Design review: a nanobody against a bacterial MmcQ-like protein

The target is an MmcQ-like protein from bacteria, and the sequence used may be one domain of it. The binder is a 113-residue nanobody.

Target sequence: MDIEEFRDYCLSLPLTEETTPFDETTLVYKIGGRMYACADMADFGWVAVKCDPDEALRLRERYPEVGEAWHFDKRHWNGIRTDGDLPEAFIREQIRNSYLLVVHRNVTPRSLRDEILRCIEKQGLSE

Starting nanobody: DVQLQASGGGSVQAGGSLRLSCVASQNLSIFTIVGWYRQVPGSQRERVALIFRTIIRYAGSVEGRFTISRDNAKNSIYLQMNNLKPEDSAVYYCRAATRERYWGQGTQVTVSS

This is the structural model for those sequences.
């Protein structure tokens, strides 16, 4: 997966915002003001995604391309290599799961979350 | 609606140079990404050069020979191609993206030995 494919997939998720809140080269994708994916434009070789803590540990154990997300809470964030042997579909699934996790667990107020969930249903995100 | 018009292709001998141009129908400053792609018949379109915000990237096969640039005053994206090789022969496409993605029409580049 290259940087353009990564950007295209994130922006295909309903109501995603593309931001550079830390510096000129660090991409952060947000939903409802909450970060769900992060990558470095200048040196694209991994992405950080949010993950359920138990699933995060299981993925790191199973896949050498999945590790701790540098500079993030290591319990809730994985780093995923984009330049290894992982199928693009696997990486897209991790991004999608992060997006949904953040919507369900972190987005406030409830009215904003419900609006996002309605857009997800309308656009058929499961597809 | 955004339209992109690519031009500047042609025939040149190996070692020669060409400059491709792509004119946008809207203010070029709205695009987060601009780039050049090329395609040989029967193959997938490959990225040749990219400007993503302030970051410039090249395909390894063209690095050091090709230079992408943008001129916001002229709404134009350029590809300077130096030391051309026969394997650079392809149809070249410009691309620009906001949240949506736009392609230019192709311009043929043919490099002969």
């Amino acid at each position: 997966m290259d940087i353009e494919e990564f950007r295209d997939y994130c922006l295909s998720l309903p109501l995603t915002e593309e931001t550079t809140p830390f510096d000129e080269t660090t991409l952060v994708y947000k939903i409802g003001g909450r970060m769900y994916a992060c990558a470095d434009m200048a040196d694209f070789g991994w992405v950080a995604v949010k993950c359920d803590p138990d699933e995060a540990l299981r993925l790191r154990e199973r896949y050498p391309e999945v590790g701790e997300a540098w500079h993030f809470d290591k319990r809730h964030w994985n780093g995923i290599r984009t330049d290894g042997d992982l199928p693009e579909a696997f990486i897209r699934e991790q991004i999608r799961n992060s997006y949904l996790l953040v919507v369900h667990r972190n987005v406030t107020p409830r009215s904003l979350r419900d609006e996002i969930l309605r857009c997800i249903e309308k656009q058929g995100l499961s597809e | 609606d955004v339209q992109l018009q690519a031009s500047g292709g042609g025939s040149v001998q190996a070692g020669g140079s060409l400059r491709l141009s792509c004119v946008a129908s809207q203010n070029l400053s709205i695009f987060t990404i601009v780039g050049w792609y090329r395609q040989v018949p029967g193959s997938q379109r490959e990225r040749v050069a990219l400007i993503f915000r302030t970051i410039i990237r090249y395909a390894g096969s063209v690095e050091g020979r090709f230079t992408i640039s943008r001129d916001n005053a002229k709404n134009s994206i350029y590809l300077q191609m130096n030391n051309l090789k026969p394997e650079d022969s392809a149809v070249y496409y410009c691309r620009a993206a906001t949240r949506e993605r736009y392609w230019g029409q192709g311009t043929q580049v043919t490099v002969s030995s």

The site spans the target's helical residues I3, E4, R7, D8, L11 and S12, strand residues E18, T19 and L27, and nearby loops that include D2, L13, T16, T20, T25, M41 and A42. Numbering runs sequentially along each chain, with no antibody scheme. Every structure here is modelled, and each effect on binding comes from a computed interface score rather than an experiment.

All mutations are in the nanobody, and each mutant is built on and compared with the incumbent, the best design so far. The first incumbent is the starting nanobody, which the model cannot place reliably on the target.

The mutant with I55V and R57K in CDR2 and T98G in CDR3 ranks lower. Its placement is as uncertain as its parent's, so no contacts explain the drop.

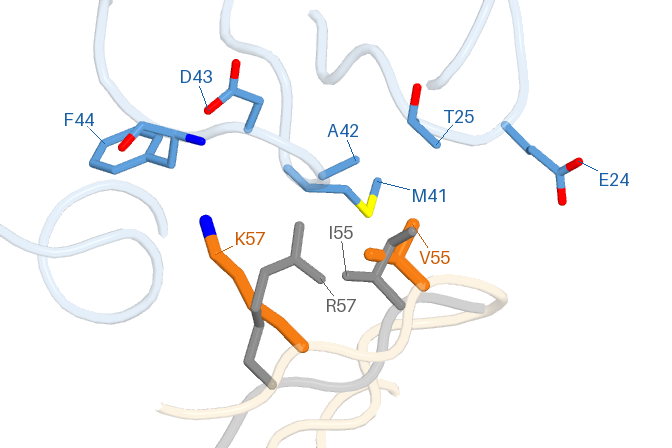
I55V and R57K near target T25, M41, A42 and D43, with old side chains in gray, new ones in orange and target residues in blue. Each close-up shows one of several predicted models, with close polar atoms joined by dashes; the discussion ignores those that don't recur across predictions.

R95F with T98V, both in CDR3, is inferior by the score. A charged and a polar side chain become hydrophobic, and no dependable binding mode emerges.

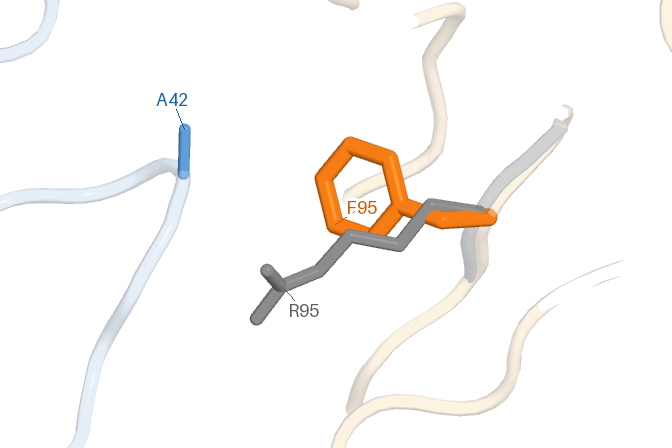
R95F near target A42, with the old binder laid onto the new pose.

R101F, in CDR3, is predicted to diminish binding. It trades a positive charge for an aromatic ring, but with the pose unresolved the cause is unknown.

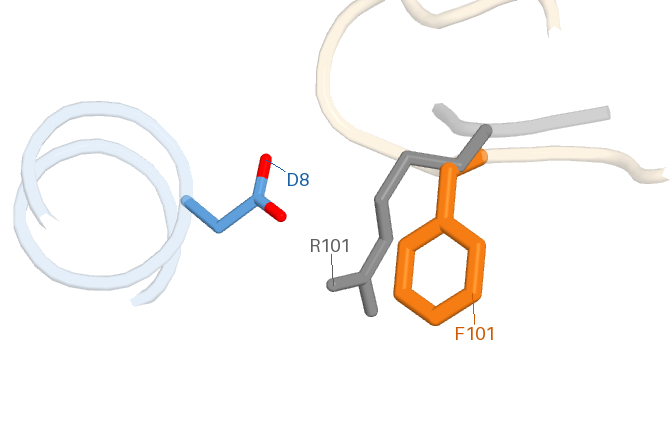
R101F beside target D8.

R99H, also in CDR3, ranks lower. Histidine is shorter than arginine and mostly neutral, though again there is no trustworthy interface to interpret. The starting nanobody remains the incumbent.

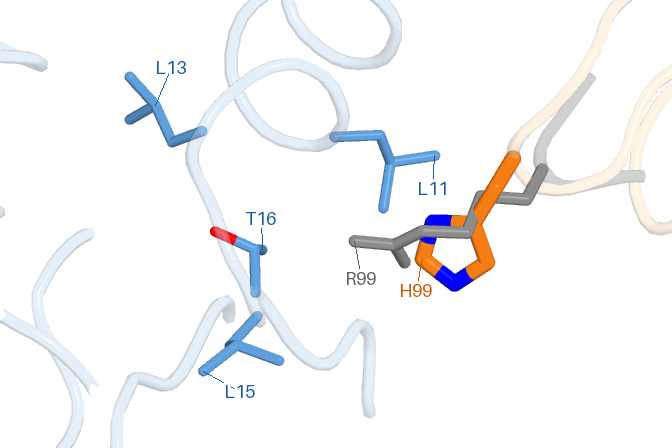
R99H near target L11, L13, L15 and T16.

Pairing I55V with R95K is predicted to boost binding, and this mutant becomes the incumbent. It has a well-defined pose, in which V55 rests against target M41 and A42 and K95 forms a salt bridge with target E4. A small hydrophobic group suits the first patch and a positive charge suits the second. I55V also appeared in a mutant with no settled pose, which hints that K95 matters, but neither mutation is tested alone.

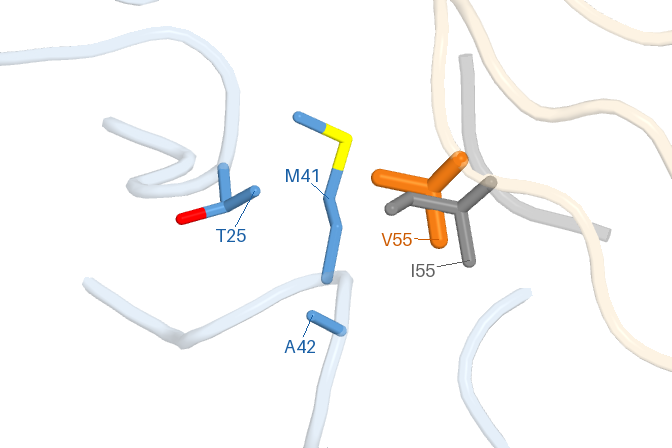
I55V beside target T25, M41 and A42.

F52L and R53F in CDR2, together with R101K in CDR3, give a mutant that is superior by the score, and all three are kept. F52 lay against target I3, R7, L27 and M41, whereas the smaller L52 touches only I3 and M41. Position 53 gives up its salt bridge to target E18, and the new ring lies against E18, T20, L27 and M41. K101 preserves the salt bridge to target D8. Elsewhere, the nanobody's T32 gains hydrogen bonds to target R7 and E18, and its I33 now meets E4. One reading is that the ring covers this partly hydrophobic surface better from position 53, while T32 takes over as the polar partner of E18.

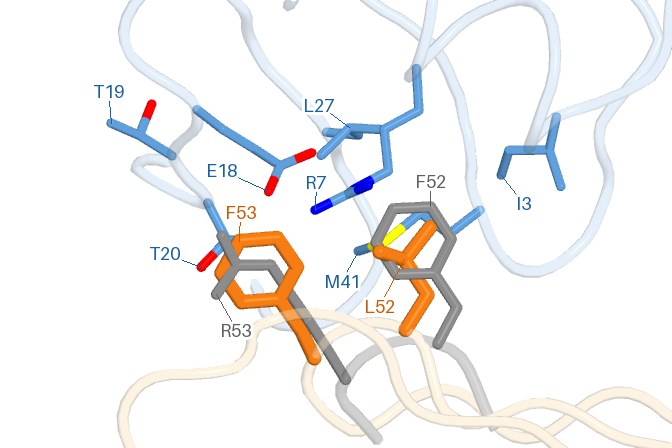
F52L and R53F among target I3, R7, E18, T20, L27 and M41.

I33L, in CDR1, ranks far higher and gives the new incumbent. Both isomers sit against target E4 and R7, so the local contacts do little to explain so large a gain. The new contact is in CDR3, where R99 adds a hydrogen bond to the backbone of target L13. Moving the branch point away from the main chain may let the loops settle more closely onto the target.

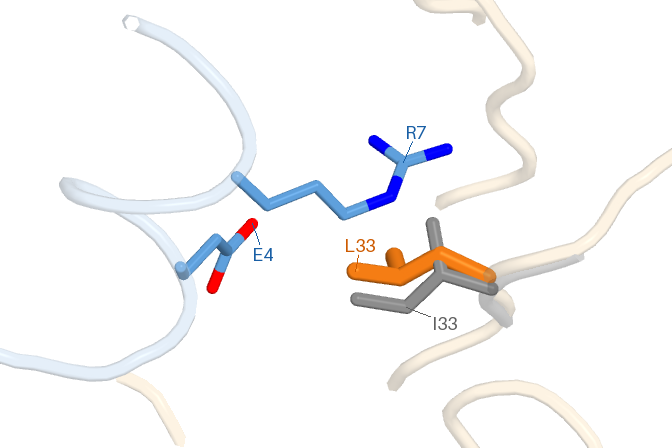
I33L against target E4 and R7.

L50N with F53V, both in CDR2, is predicted to diminish binding sharply. L50 only grazed target E4, and N50 hydrogen-bonds to it. However, the nanobody's framework R47 loses its salt bridges to D2 and E4. V53 retains target T20 and M41 but no longer reaches E18, T19 or L27. The nanobody's R57 trades its hydrogen bond to the M41 backbone for contact with I3, and its T54 bonds to the backbone of target E24. The new hydrogen bonds apparently cannot repay the lost packing and charge pairs.

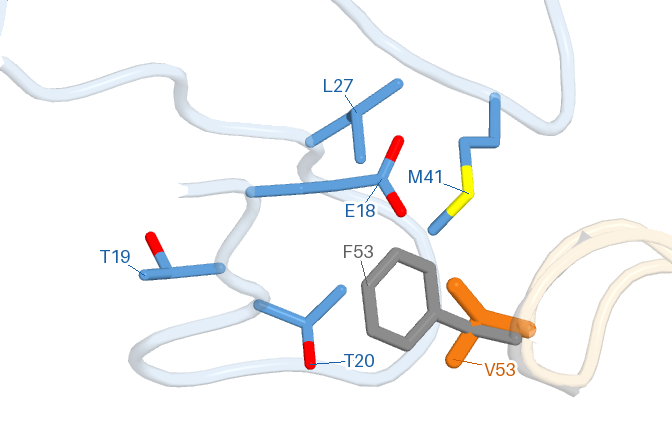
F53V near target E18, T19, T20, L27 and M41.

R57G, in CDR2, ranks far lower. Glycine removes the side chain that hydrogen-bonded to the backbone of target M41, and the model can no longer place the nanobody with confidence. This single mutation shows that R57 matters to the prediction, although glycine's flexibility may add to the damage.

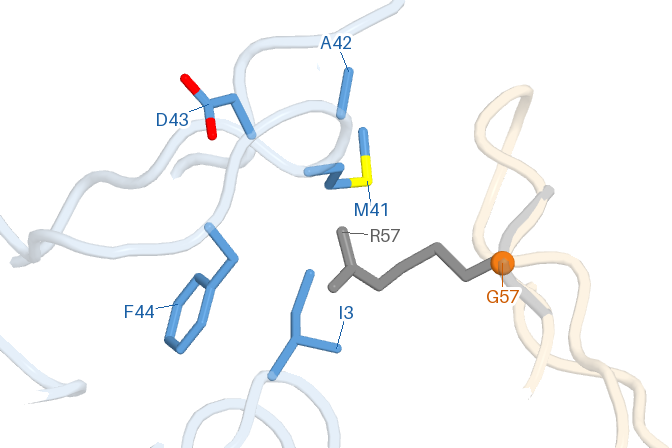
R57G near target I3, M41, A42, D43 and F44, with the mutant laid onto the earlier design's pose.

The combination of L50Y, L52F and R99N is far inferior by the score. Y50 brushes target I3 instead of E4, and F52 adds E18 and L27 to the I3, R7 and M41 contacts that L52 makes in the incumbent. R99 hydrogen-bonded to the backbone of target L11, L13 and T16, but the shorter N99 merely skims L11. The nanobody's R57 also loses its bond to M41 and leans on A42. The added aromatic surface seems a poor exchange for these backbone bonds.

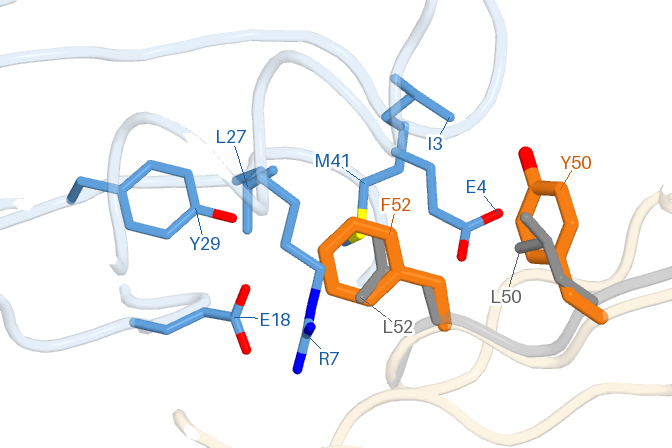
L52F and L50Y near target I3, E4, R7, E18, L27 and M41.

With L33F, L52P and K101Q, predicted binding falls steeply. No reliable pose remains, so the causes are conjecture. Phenylalanine may crowd target E4 and R7 where L33 fitted, proline may distort CDR2 where L52 met I3, R7 and M41, and neutral glutamine cannot keep the salt bridge to D8.

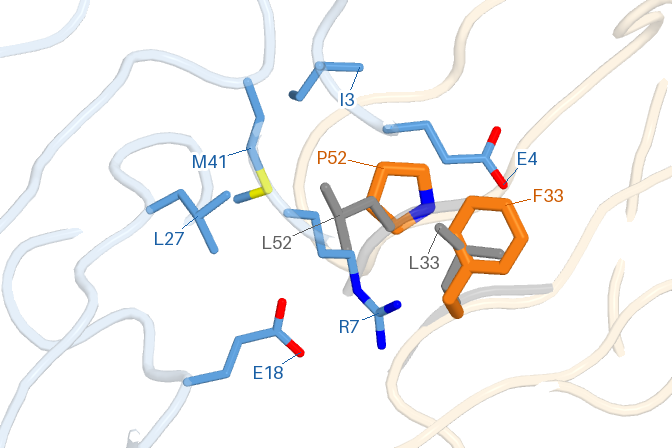
L52P and L33F near target I3, E4, R7 and M41, with the mutant laid onto the earlier design's pose.

A97F, R99S and K101S, all in CDR3, rank far lower together. This mutant also lacks a dependable pose. The serines have neither the reach of R99 toward the target backbone nor the charge of K101 for target D8. Meanwhile, a bulky ring arrives where the A97 backbone hydrogen-bonded to target R7. Any of these could contribute.

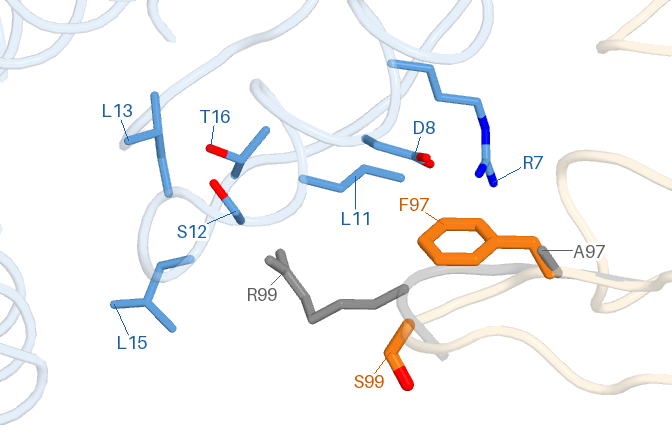
R99S and A97F near target R7, D8, L11, L13 and T16, with the mutant laid onto the earlier design's pose.

The reversion K101R leaves the score about level, and the incumbent keeps its lysine. Either residue forms the salt bridge to target D8, so either positive side chain appears to serve. This also suggests that the earlier gain involving R101K owed more to the accompanying CDR2 mutations.

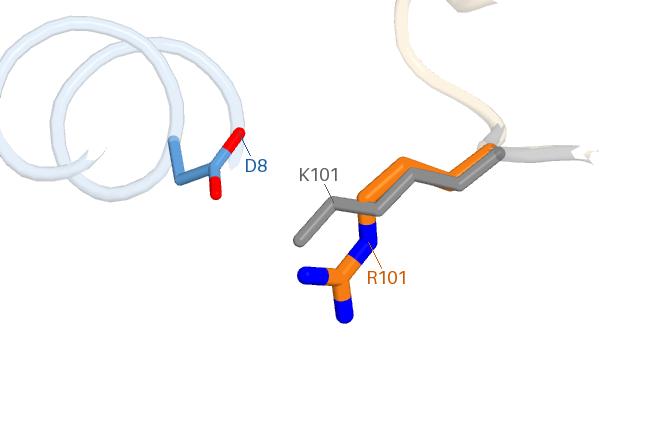
K101R beside target D8.

T32Y with F53S is predicted to diminish binding greatly. T32 hydrogen-bonded to target R7 and E18, whereas Y32 lies against E18 and T20 and bonds to T20. S53 keeps only M41 from the broad patch that F53 covered. The nanobody also loses the bonds from R57 to the M41 backbone and from R99 to the L13 backbone. A ring supplied from CDR1 does not seem to replace the one removed from CDR2.

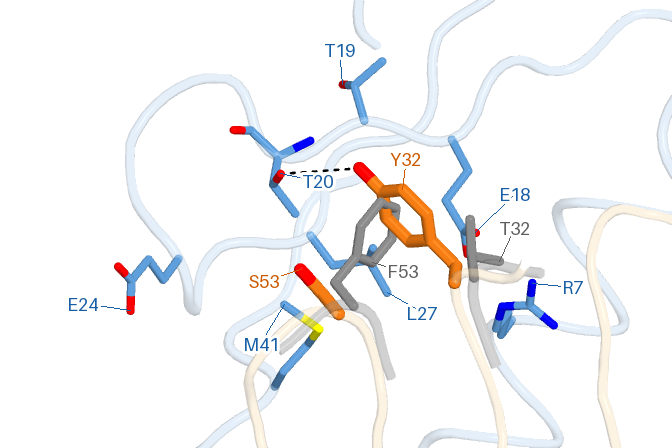
F53S and T32Y near target R7, E18, T20, L27 and M41.

The mutant carrying T32K, L50I and R99V is far inferior by the score. Its placement is uncertain, so only the old contacts offer clues. Lysine puts a positive charge where T32 bonded to target R7, which could repel it, and valine cannot reproduce R99's bonds to the target backbone. L50I alters a residue that had little contact.

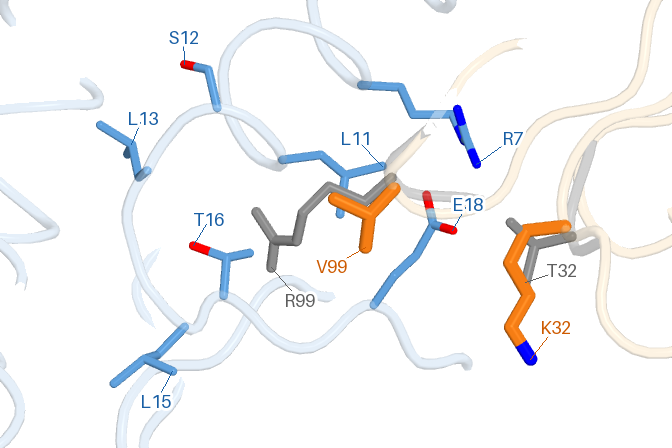
R99V and T32K near target R7, L11, L13, T16 and E18, with the mutant laid onto the earlier design's pose.

A97Y with R99V ranks far lower. Y97 preserves the backbone hydrogen bond to target R7 and adds both packing and hydrogen bonds with E4, R7 and D8. V99, however, makes no consistent contact with the target, and the nanobody's F53 slips off target T19. Losing R99 is the likelier cause, but the tyrosine is never tested on its own.

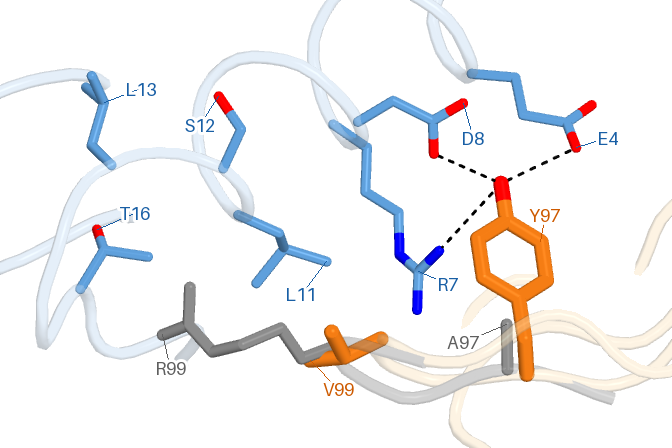
A97Y and R99V near target E4, R7, D8, L11, L13 and T16.

T32V, L50Y and F53Y together are predicted to diminish binding. Valine matches threonine in shape but lacks its hydroxyl, and the hydrogen bonds to target R7 and E18 fade to light contact. Y50 rests on target I3. Y53 hydrogen-bonds to E18 and still lies against E18, T20 and M41, but loses T19 and L27. The nanobody's L33 leaves R7, its L52 leaves I3, and its R57 exchanges the M41 bond for contact with A42. Retaining a ring at 53 may be why this loss is milder than those involving valine or serine there.

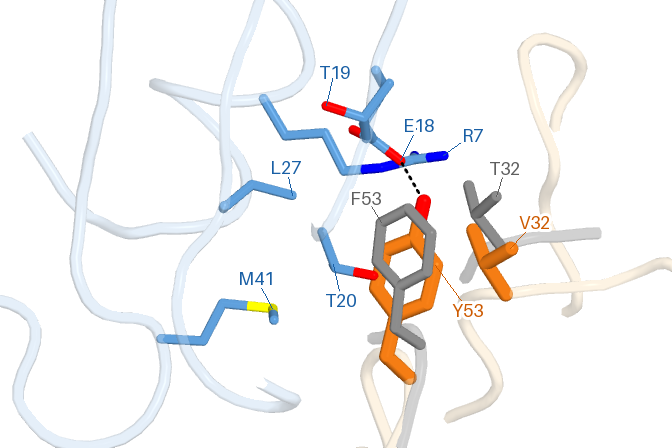
F53Y and T32V near target R7, E18, T19, T20, L27 and M41.

The best design overall is the incumbent established by I33L. It carries I33L, F52L, R53F, I55V, R95K and R101K, ranks far higher than the start, and has a confidently predicted interface.

Final nanobody: DVQLQASGGGSVQAGGSLRLSCVASQNLSIFTLVGWYRQVPGSQRERVALILFTVIRYAGSVEGRFTISRDNAKNSIYLQMNNLKPEDSAVYYCKAATREKYWGQGTQVTVSS

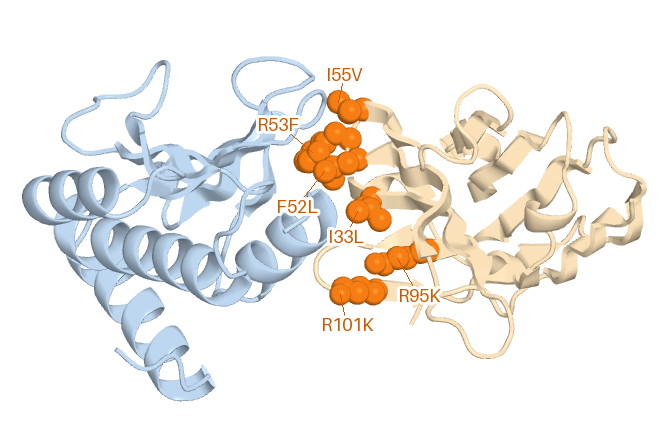
The final complex, with the target in pale blue, the nanobody in pale orange and side chains that differ from the start as orange spheres.

The predictions favor a binder that meets this target's acidic residues with positive charge: R47 for target D2 and E4, K95 for E4, and lysine or arginine at 101 for D8. Framework Y37 adds a hydrogen bond to E4. Target R7 is held by the nanobody's backbone at A97 and T98 and by the small, polar T32, which also bonds to E18. Leucine is strongly preferred to isoleucine at 33, against E4 and R7.

On the more hydrophobic side, the predictions favor L52 against target I3 and M41, F53 across E18, T19, T20, L27 and M41, and V55 against T25, M41 and A42. They also favor long hydrogen-bond donors that reach the target's backbone, with R57 for M41 and R99 for L11, L13 and T16.

The changes to avoid are shortening either of those arginines, removing the charge at 101, shrinking the ring at 53 and replacing T32. Much of this evidence comes from combined mutations, so individual contributions are uncertain. In those combinations, new contacts at 50, 52 or 97 never make up for the established ones that are lost.